# Designing a minibinder for a DUF4783 domain-containing protein

The target is a DUF4783 domain-containing protein from Bacteroidales.

Target sequence: MNRLVLIFGLLSLFPLPGVSQNLTDMTSDSAGESSVFVPIAKYLQRGDAECLAAWFADNLQVNVMGTISNCSRSQARQIIRNFFTNYTPRNFEIVYKSGTYPMEYAVGNLDSGGNIFTVTILVKTNDSGNYIEQLKIEKQ

Starting binder: SWLEEAGAGLSKNQKEYIRRLAEDVEGQKDPLVKKVKSEQYDVLKAAIIAGDLDVAKVKKKLAAILKAYESDMSEDQSFDAVSYMASIFRLASQ

Modelled complex:
């Protein structure tokens, strides 16, 4: 949280610029950066389809090992749940990030116990928050 | 092909994967995305021909290409270009 919020005590009525779910600068209220990919990477690493799907846009493109679906959040959740059932993640490491508000991209390596996948993610930010609008998973 | 001559240190699967990367460029219908993918492919090709497929050098050159085109590309174009770069990283991790 911002120091101005702390100075005004318990008043949460003072929203500050930059307190949205967007990337914040690296120094203000957490370890200096609130990358949108920090929670997403956590849920990928845990194989938590339900928490990951909370970051899905209402409609998004999901590409799992060449099967491309333009689908609803709930359909995408089922696709990703099935993927995690078949390939239980053990680790996820981001190896590339780019872009700035309102469109950010990441590439990471998902380790599922002998199967390694390359994951490419597009997060788009609007007035209501940050949402995964494209997700691609390819086996290495 | 150049790959059979210069790619002696690559497995059969790696060579096939590189051919699919070239096919991706050739099949790309968006001229800007095709240009960005083609530049990325050329970096990979040059590194293999030189016998110097250094992951860090390749990654740095690919990132520079994407940064150079960043403001010209829409979100879908950028995702496609970033995904293509990710496919090259996948090769280098083998």
């Amino acid at each position: 949280m911002n120091r101005l919020v702390l100075i005004f005590g318990l008043l949460s009525l003072f929203p500050l610029p930059g307190v949205s779910q967007n990337l914040t600068d690296m120094t203000s209220d957490s370890a200096g950066e609130s990358s949108v990919f920090v929670p997403i990477a956590k849920y990928l690493q845990r194989g938590d389809a339900e928490c990951l799907a909370a970051w899905f846009a209402d409609n998004l493109q999901v590409n799992v090992m060449g099967t491309i679906s333009n689908c609803s959040r709930s359909q995408a959740r089922q696709i990703i749940r099935n993927f995690f059932t078949n390939y239980t993640p053990r680790n996820f490491e981001i190896v590339y990030k780019s872009g700035t508000y309102p469109m950010e991209y990441a590439v990471g390596n998902l380790d599922s116990g002998g199967n390694i996948f390359t994951v490419t993610i597009l997060v788009k930010t609007n007035d209501s928050g940050n949402y995964i609008e494209q997700l691609k998973i390819e086996k290495q | 092909s150049w790959l059979e001559e210069a790619g002696a240190g690559l497995s059969k699967n790696q060579k096939e994967y590189i051919r699919r990367l070239a096919e991706d460029v050739e099949g790309q219908k968006d001229p800007l995305v095709k240009k960005v993918k083609s530049e990325q492919y050329d970096v990979l090709k040059a590194a293999i021909i030189a016998g110097d497929l250094d992951v860090a050098k390749v990654k740095k050159k690919l990132a520079a290409i994407l940064k150079a085109y960043e403001s010209d590309m829409s979100e879908d174009q950028s995702f496609d270009a970033v995904s293509y770069m990710a496919s090259i990283f996948r090769l280098a991790s083998q």

All structures and outcomes here are computed predictions, and none comes from an experiment.

## Design 1: R90Y

What happens if R90Y swaps a positive charge for an aromatic ring on the binder's helix 5?

Result: Predicted affinity is about the same. The binder's Arg90 hydrogen-bonds to the backbone of target Lys139 and rests against target Gln140. Tyrosine keeps only the Gln140 contact, so the hydrogen bond appears dispensable here. The starting binder remains the template, the best design so far, on which each new edit is made.

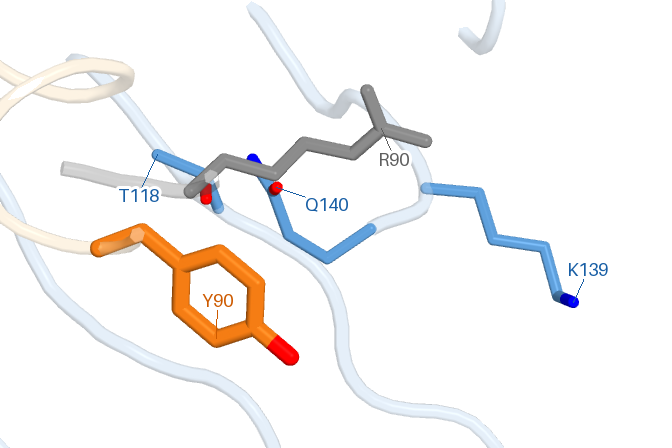
R90Y, with the old side chain in gray, the new one in orange, and target Thr118, Lys139 and Gln140 in blue. Here and below, any dashes link polar atoms that lie close in one sampled model; the text follows the consensus of the predictions, so the two can differ.

## Design 2: S83W

How does the binder fare when S83W puts tryptophan in place of a small polar residue on helix 5?

Result: It is a far poorer predicted binder. Ser83 in the template hydrogen-bonds to target Lys136, whereas the variant cannot be placed on the target with confidence. The bulky ring probably lacks room against the target's strands.

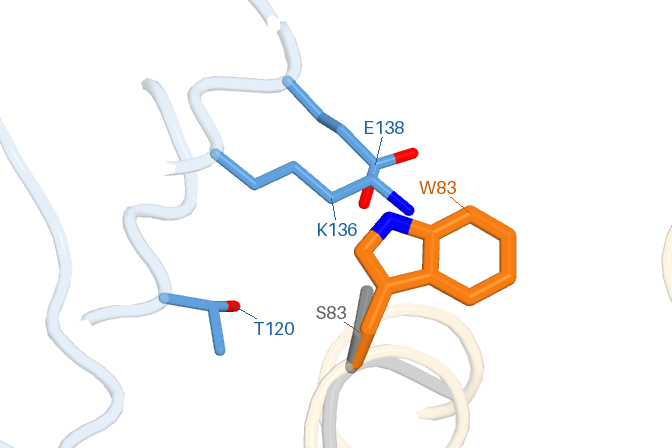
S83W laid onto the template's pose, beside target Thr120, Lys136 and Glu138.

## Design 3: S78M

And if S78M turns another helix 5 serine into methionine?

Result: The edit is predicted to strengthen binding. Both side chains lie against target Tyr105, so the partner is unchanged. The longer, flexible, nonpolar methionine may cover that aromatic ring more fully than serine can. S78M joins the template.

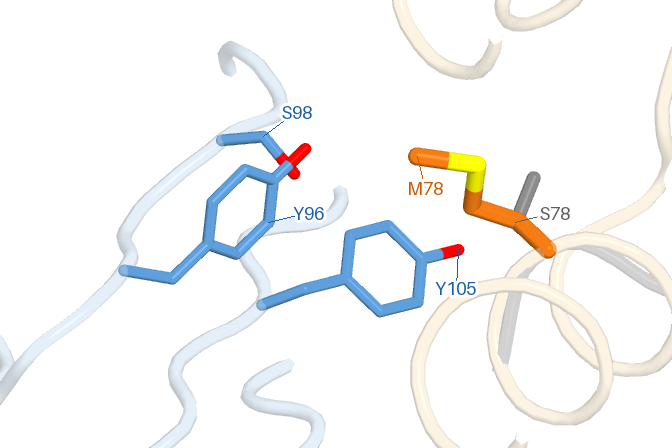
S78M with target Tyr96, Ser98 and Tyr105.

## Design 4: E75W and S83Q

What comes of enlarging two helix 5 residues together, with E75W and S83Q?

Result: There is a large predicted loss. In the template, Glu75 lies against target Met103, Leu122 and Lys124, forming a salt bridge with the lysine, while binder Ser83 hydrogen-bonds to target Lys136. The variant has no reliable bound arrangement to compare. Crowding at either site is plausible, but the two edits cannot be judged separately, and neither is kept.

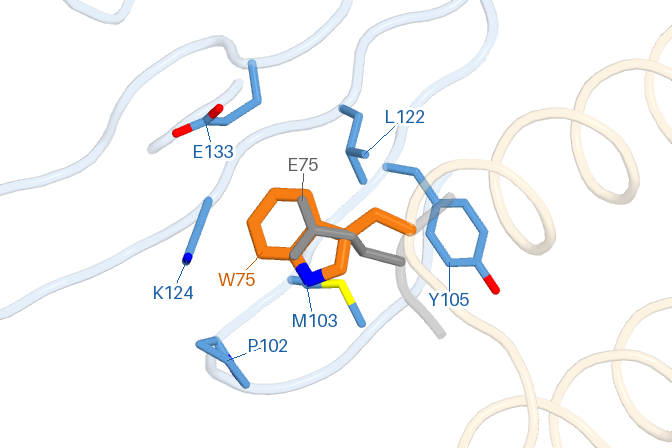
E75W among target Met103, Leu122, Lys124 and Glu133.

## Design 5: A63E

What does a new negative charge on helix 4, from A63E, do to the design?

Result: Predicted binding hardly moves. The binder's Ala63 only grazes target Tyr96, and glutamate makes fuller contact with it. No salt bridge or hydrogen bond to the target appears, which may be why the extra reach earns nothing. The template keeps alanine.

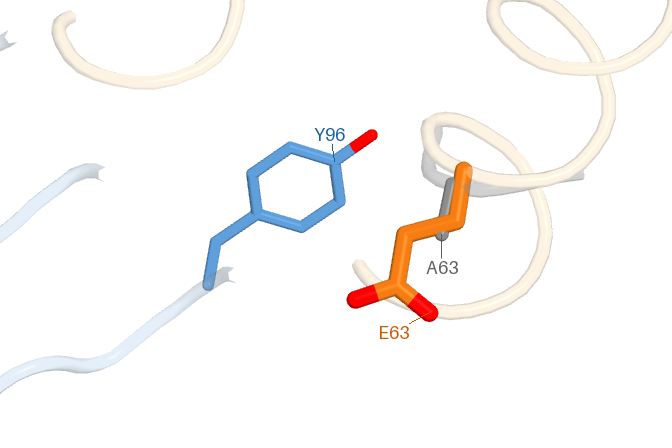
A63E next to target Tyr96.

## Design 6: A86L

Suppose A86L adds nonpolar bulk to helix 5. Which way does the prediction go?

Result: Predicted affinity is much lower. The template's Ala86 sits against target Val107, and with leucine the binder's placement becomes uncertain. Leucine suits valine chemically, so size is the likelier problem: the helix may pass so close to the strand that little more than a methyl group fits. Alanine stays.

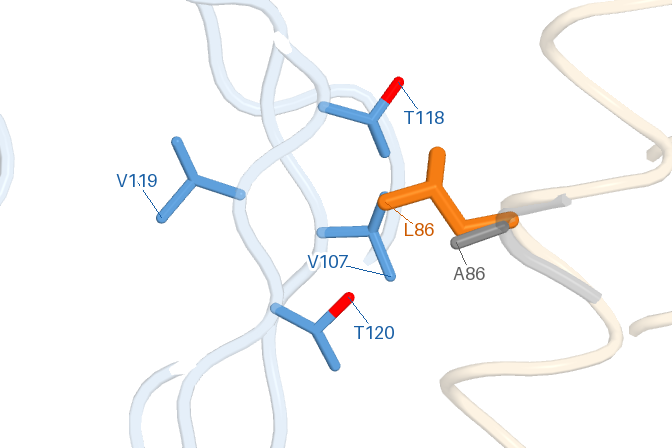
A86L superimposed on the template's pose, with target Val107, Thr118 and Thr120.

## Design 7: F89L and R90Y

What if F89L removes an aromatic ring from helix 5 while R90Y adds one next door?

Result: The pair brings a large predicted gain. Binder Phe89 presses on target Tyr96, whereas Leu89 only brushes it and neighboring Val95. Binder Arg90 touches target Thr118 and Gln140 in this template, and Tyr90 lies against Ile116 and Gln140. Elsewhere, binder Tyr17 gains a hydrogen bond to target Gln140, and binder Lys59 and Ala86 gain contact with target Tyr96 and Thr118, respectively.

R90Y alone is neutral in design 1, so perhaps the smaller Leu89 lets the helix settle where tyrosine becomes useful. F89L is not tested alone, and its share is unknown. Both edits enter the template.

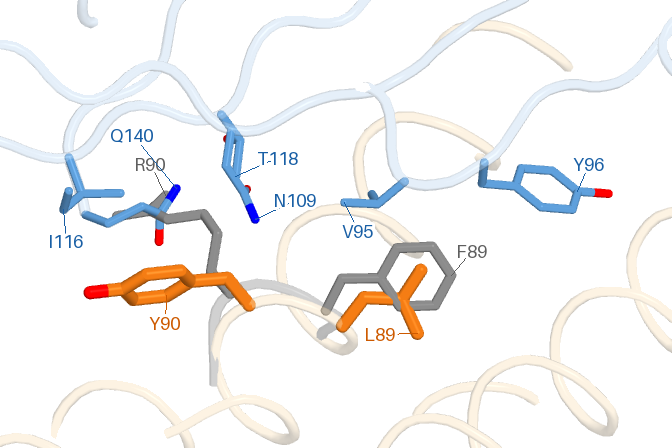
F89L and R90Y, with the old binder laid onto the new pose, near target Val95, Tyr96, Ile116 and Gln140.

## Design 8: L66R and F79W

How do L66R, a charge on helix 4, and F79W, a larger ring on helix 5, perform together?

Result: They are predicted to weaken binding sharply. The template's Leu66 contacts target Tyr96, and its Phe79 nestles among target Tyr105, Thr120, Ile121, Leu122, Gln134, Leu135 and Lys136. No trustworthy pose emerges for the variant. Tryptophan may overfill that site, or arginine may spoil a nonpolar contact, or both. The template is unchanged.

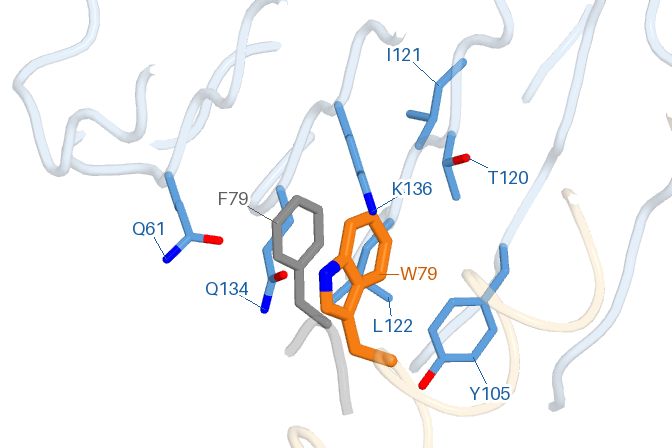
F79W amid target Tyr105, Thr120, Leu122, Gln134 and Lys136.

## Design 9: E75N

What follows when E75N makes this helix 5 side chain shorter and uncharged?

Result: The design is about level with the template in predicted affinity. Binder Glu75 touches target Met103, Leu122 and Lys124, makes a salt bridge with that lysine, and has a backbone hydrogen bond to target Tyr105. Asparagine retains only the Met103 contact. However, glutamate also sits near the target's negative Glu133, so relief from repulsion may offset the losses. The edit is not carried forward.

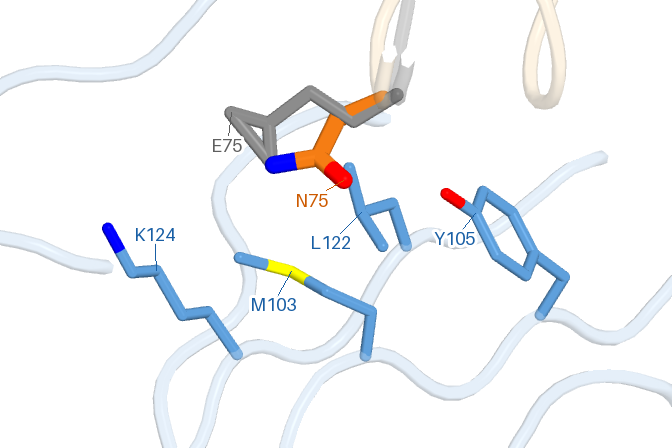
E75N with target Met103, Tyr105, Leu122 and Lys124.

## Design 10: M78A

Alanine is small and favors helices. What does M78A do on helix 5?

Result: Predicted affinity falls steeply. Alanine still touches target Tyr105, and binder Ser83 even gains a hydrogen bond to target Thr120, so the contacts alone do not explain the fall. Since methionine outperforms both serine and alanine, how much of the ring is covered may be what matters. Met78 stays in the template.

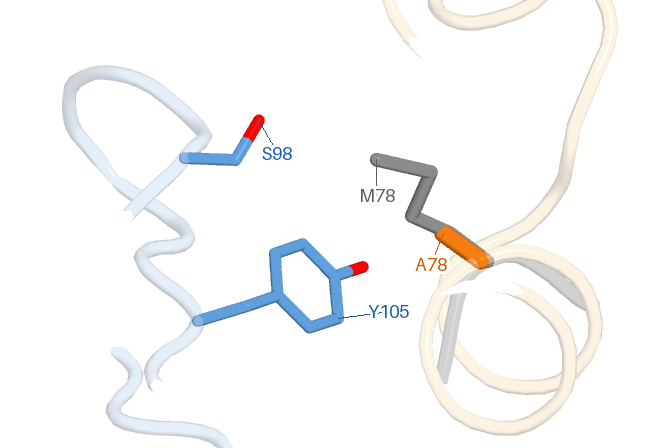
M78A beside target Ser98 and Tyr105.

## Design 11: Y17S

Over on helix 2, what is the effect of trimming tyrosine to serine with Y17S?

Result: This is a far better predicted binder. Binder Tyr17 touches and hydrogen-bonds to target Gln140, while Ser17 makes no lasting contact with the target. Binder Ser87 now hydrogen-bonds to Gln140 instead. One reading is that removing the ring frees this loop residue to engage helix 5, so that giving up a contact allows a better arrangement. Y17S is carried into the template.

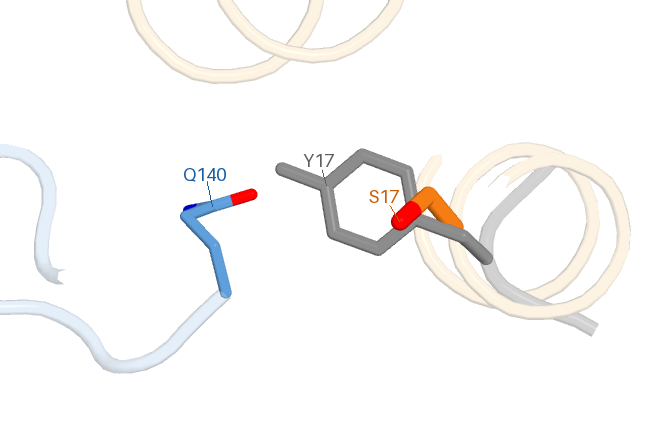
Y17S and target Gln140.

## Design 12: K59R and A92L

Where does the design land with K59R, which preserves a charge on helix 4, and A92L, which adds bulk to helix 5?

Result: Predicted affinity is lower. Binder Lys59 hydrogen-bonds to the backbone of target Val95 and lies along Tyr96. Arginine keeps the ring contact but loses the bond. Neither alanine nor leucine at binder position 92 touches the target consistently. The missing bond is a plausible cause, although an indirect effect of A92L cannot be excluded. Both edits are dropped.

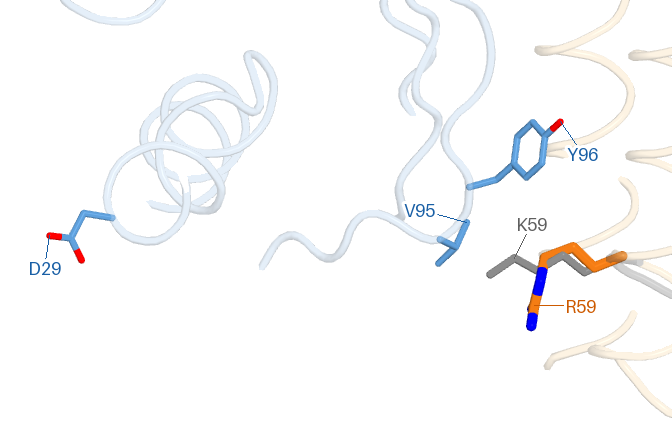
K59R near target Asp29, Val95 and Tyr96.

## Design 13: L66V and F79T

What about smaller, branched side chains on helices 4 and 5, from L66V and F79T?

Result: The predicted loss is large. Binder Val66 no longer holds leucine's contact with target Tyr96. Binder Thr79 touches target Thr120 and Lys136 and hydrogen-bonds to Gln134, but gives up phenylalanine's packing with Tyr105, Ile121, Leu122 and Leu135.

Other contacts go too: binder Lys59 leaves target Tyr96, and target Tyr105 loses both its packing with binder Val82 and its backbone hydrogen bond with binder Glu75. A new salt bridge from binder Asp80 to target Lys136 apparently cannot compensate. Either edit could contribute, and the template takes neither.

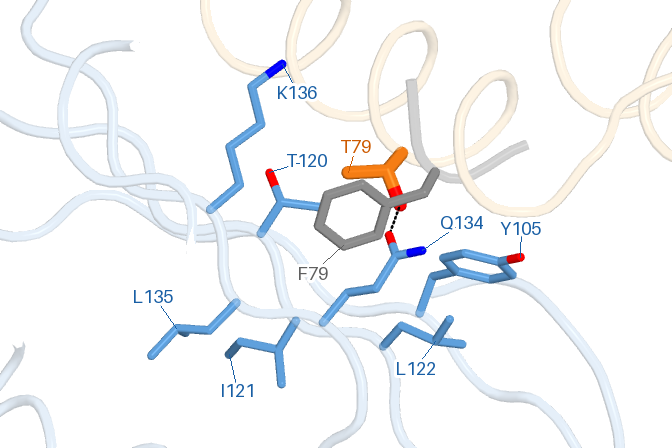
F79T among target Tyr105, Thr120, Leu122, Gln134 and Lys136.

## Design 14: M85L

How does M85L, an exchange of nonpolar side chains on helix 5, compare with the template?

Result: Predicted binding is essentially unchanged. Both residues rest on target Tyr96, and binder Val82 picks up a contact with target Thr120 without evident benefit. Either side chain seems to give the tyrosine an adequate nonpolar surface. Methionine is retained.

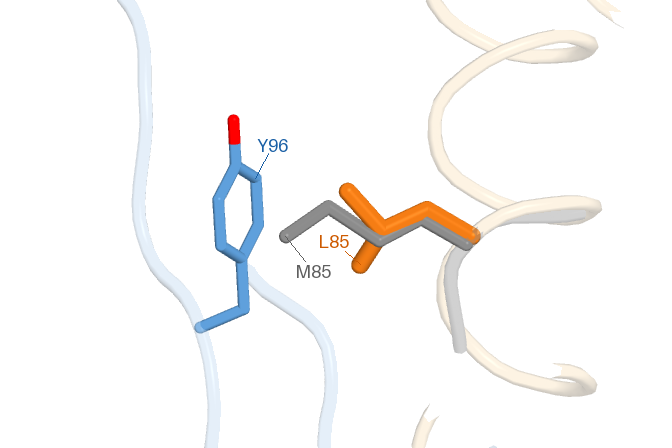
M85L beside target Tyr96.

## Design 15: Y90R

What happens if Y90R now returns arginine to helix 5?

Result: The edit is predicted to weaken binding greatly. Arginine keeps tyrosine's contact with target Gln140 and forms a salt bridge with Glu138, but loses Ile116. Binder Phe79, Ser83 and Ala86 also lose their packing with target Leu135, Thr120 and Thr118, respectively.

Tyrosine thus seems to help seat a long stretch of the helix. The same two residues tie in design 1, which suggests that its value depends on the edits adopted since. The template keeps Tyr90.

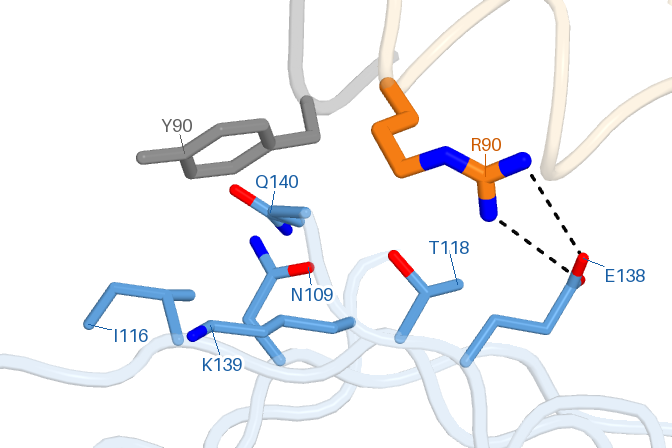
Y90R with target Ile116, Thr118, Glu138 and Gln140.

## Design 16: E75P

How does helix 5 respond when E75P introduces a rigid proline?

Result: There is no clear predicted gain or loss. Like asparagine, proline touches only target Met103, giving up the Leu122 contact, the Lys124 salt bridge and the backbone hydrogen bond to Tyr105. It also removes the like charge near target Glu133. Proline is often tolerated near the start of a helix, which may apply here. The template stands.

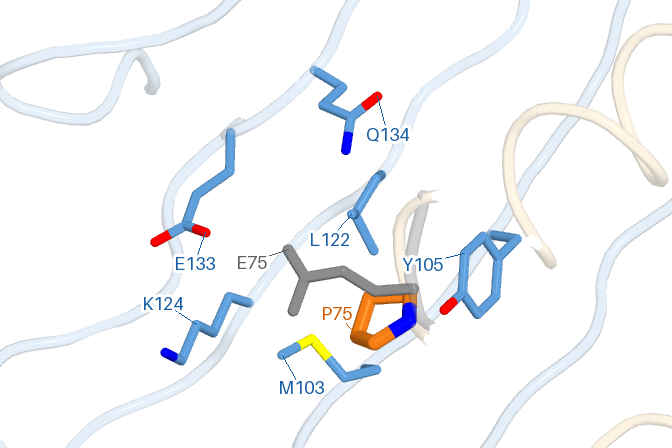
E75P near target Met103, Tyr105, Lys124 and Glu133.

## What the target wants from a binder

The best overall is design 11, which carries Y17S, S78M, F89L and R90Y and is a far better predicted binder than the start, with a confidently modelled interface.

Final binder: SWLEEAGAGLSKNQKESIRRLAEDVEGQKDPLVKKVKSEQYDVLKAAIIAGDLDVAKVKKKLAAILKAYESDMSEDQMFDAVSYMASILYLASQ

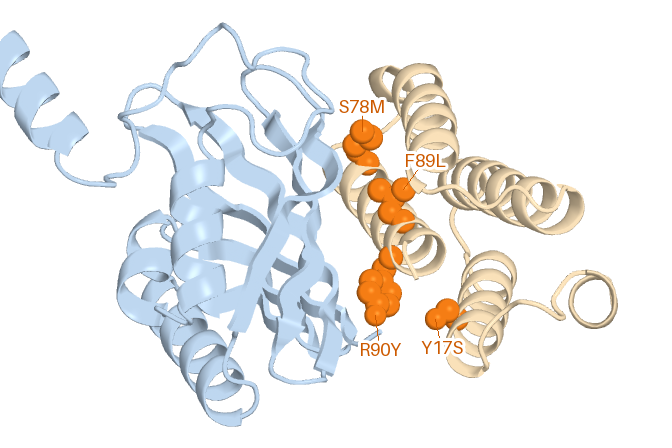
The whole final complex, with the target in pale blue, the binder in pale orange and the side chains that differ from the start as orange spheres.

The predictions favor helix 5 lying closely across the target's strands. Binder Phe79 fills the broad site around target Tyr105, Thr120 and Leu122, while a long nonpolar Met78, helped by Val82, covers that tyrosine. Small residues suit binder positions 83 and 86, with serine bonding to target Lys136 and alanine fitting against target Val107 and Thr118. Farther along, binder Tyr90 is favored against target Ile116 and Gln140 in the design that also has Leu89. A small Ser17 on the binder appears to leave Gln140 to binder Ser87.

Target Tyr96 gathers a second patch, made of binder Lys59, Ala63, Leu66 and either methionine or leucine at 85, with the lysine also bonding to the backbone of target Val95. Binder position 63 tolerates glutamate, and 75 accepts glutamate, asparagine or proline.

The predictions disfavor tryptophan at binder position 83, leucine at 86, a short side chain at 78 and, in the final setting, tyrosine at 17 or arginine at 90. E75W with S83Q, K59R with A92L, and joint replacements of binder Leu66 and Phe79 are also disfavored, though only as pairs. They also argue against giving up close packing for a new salt bridge or hydrogen bond along the strands.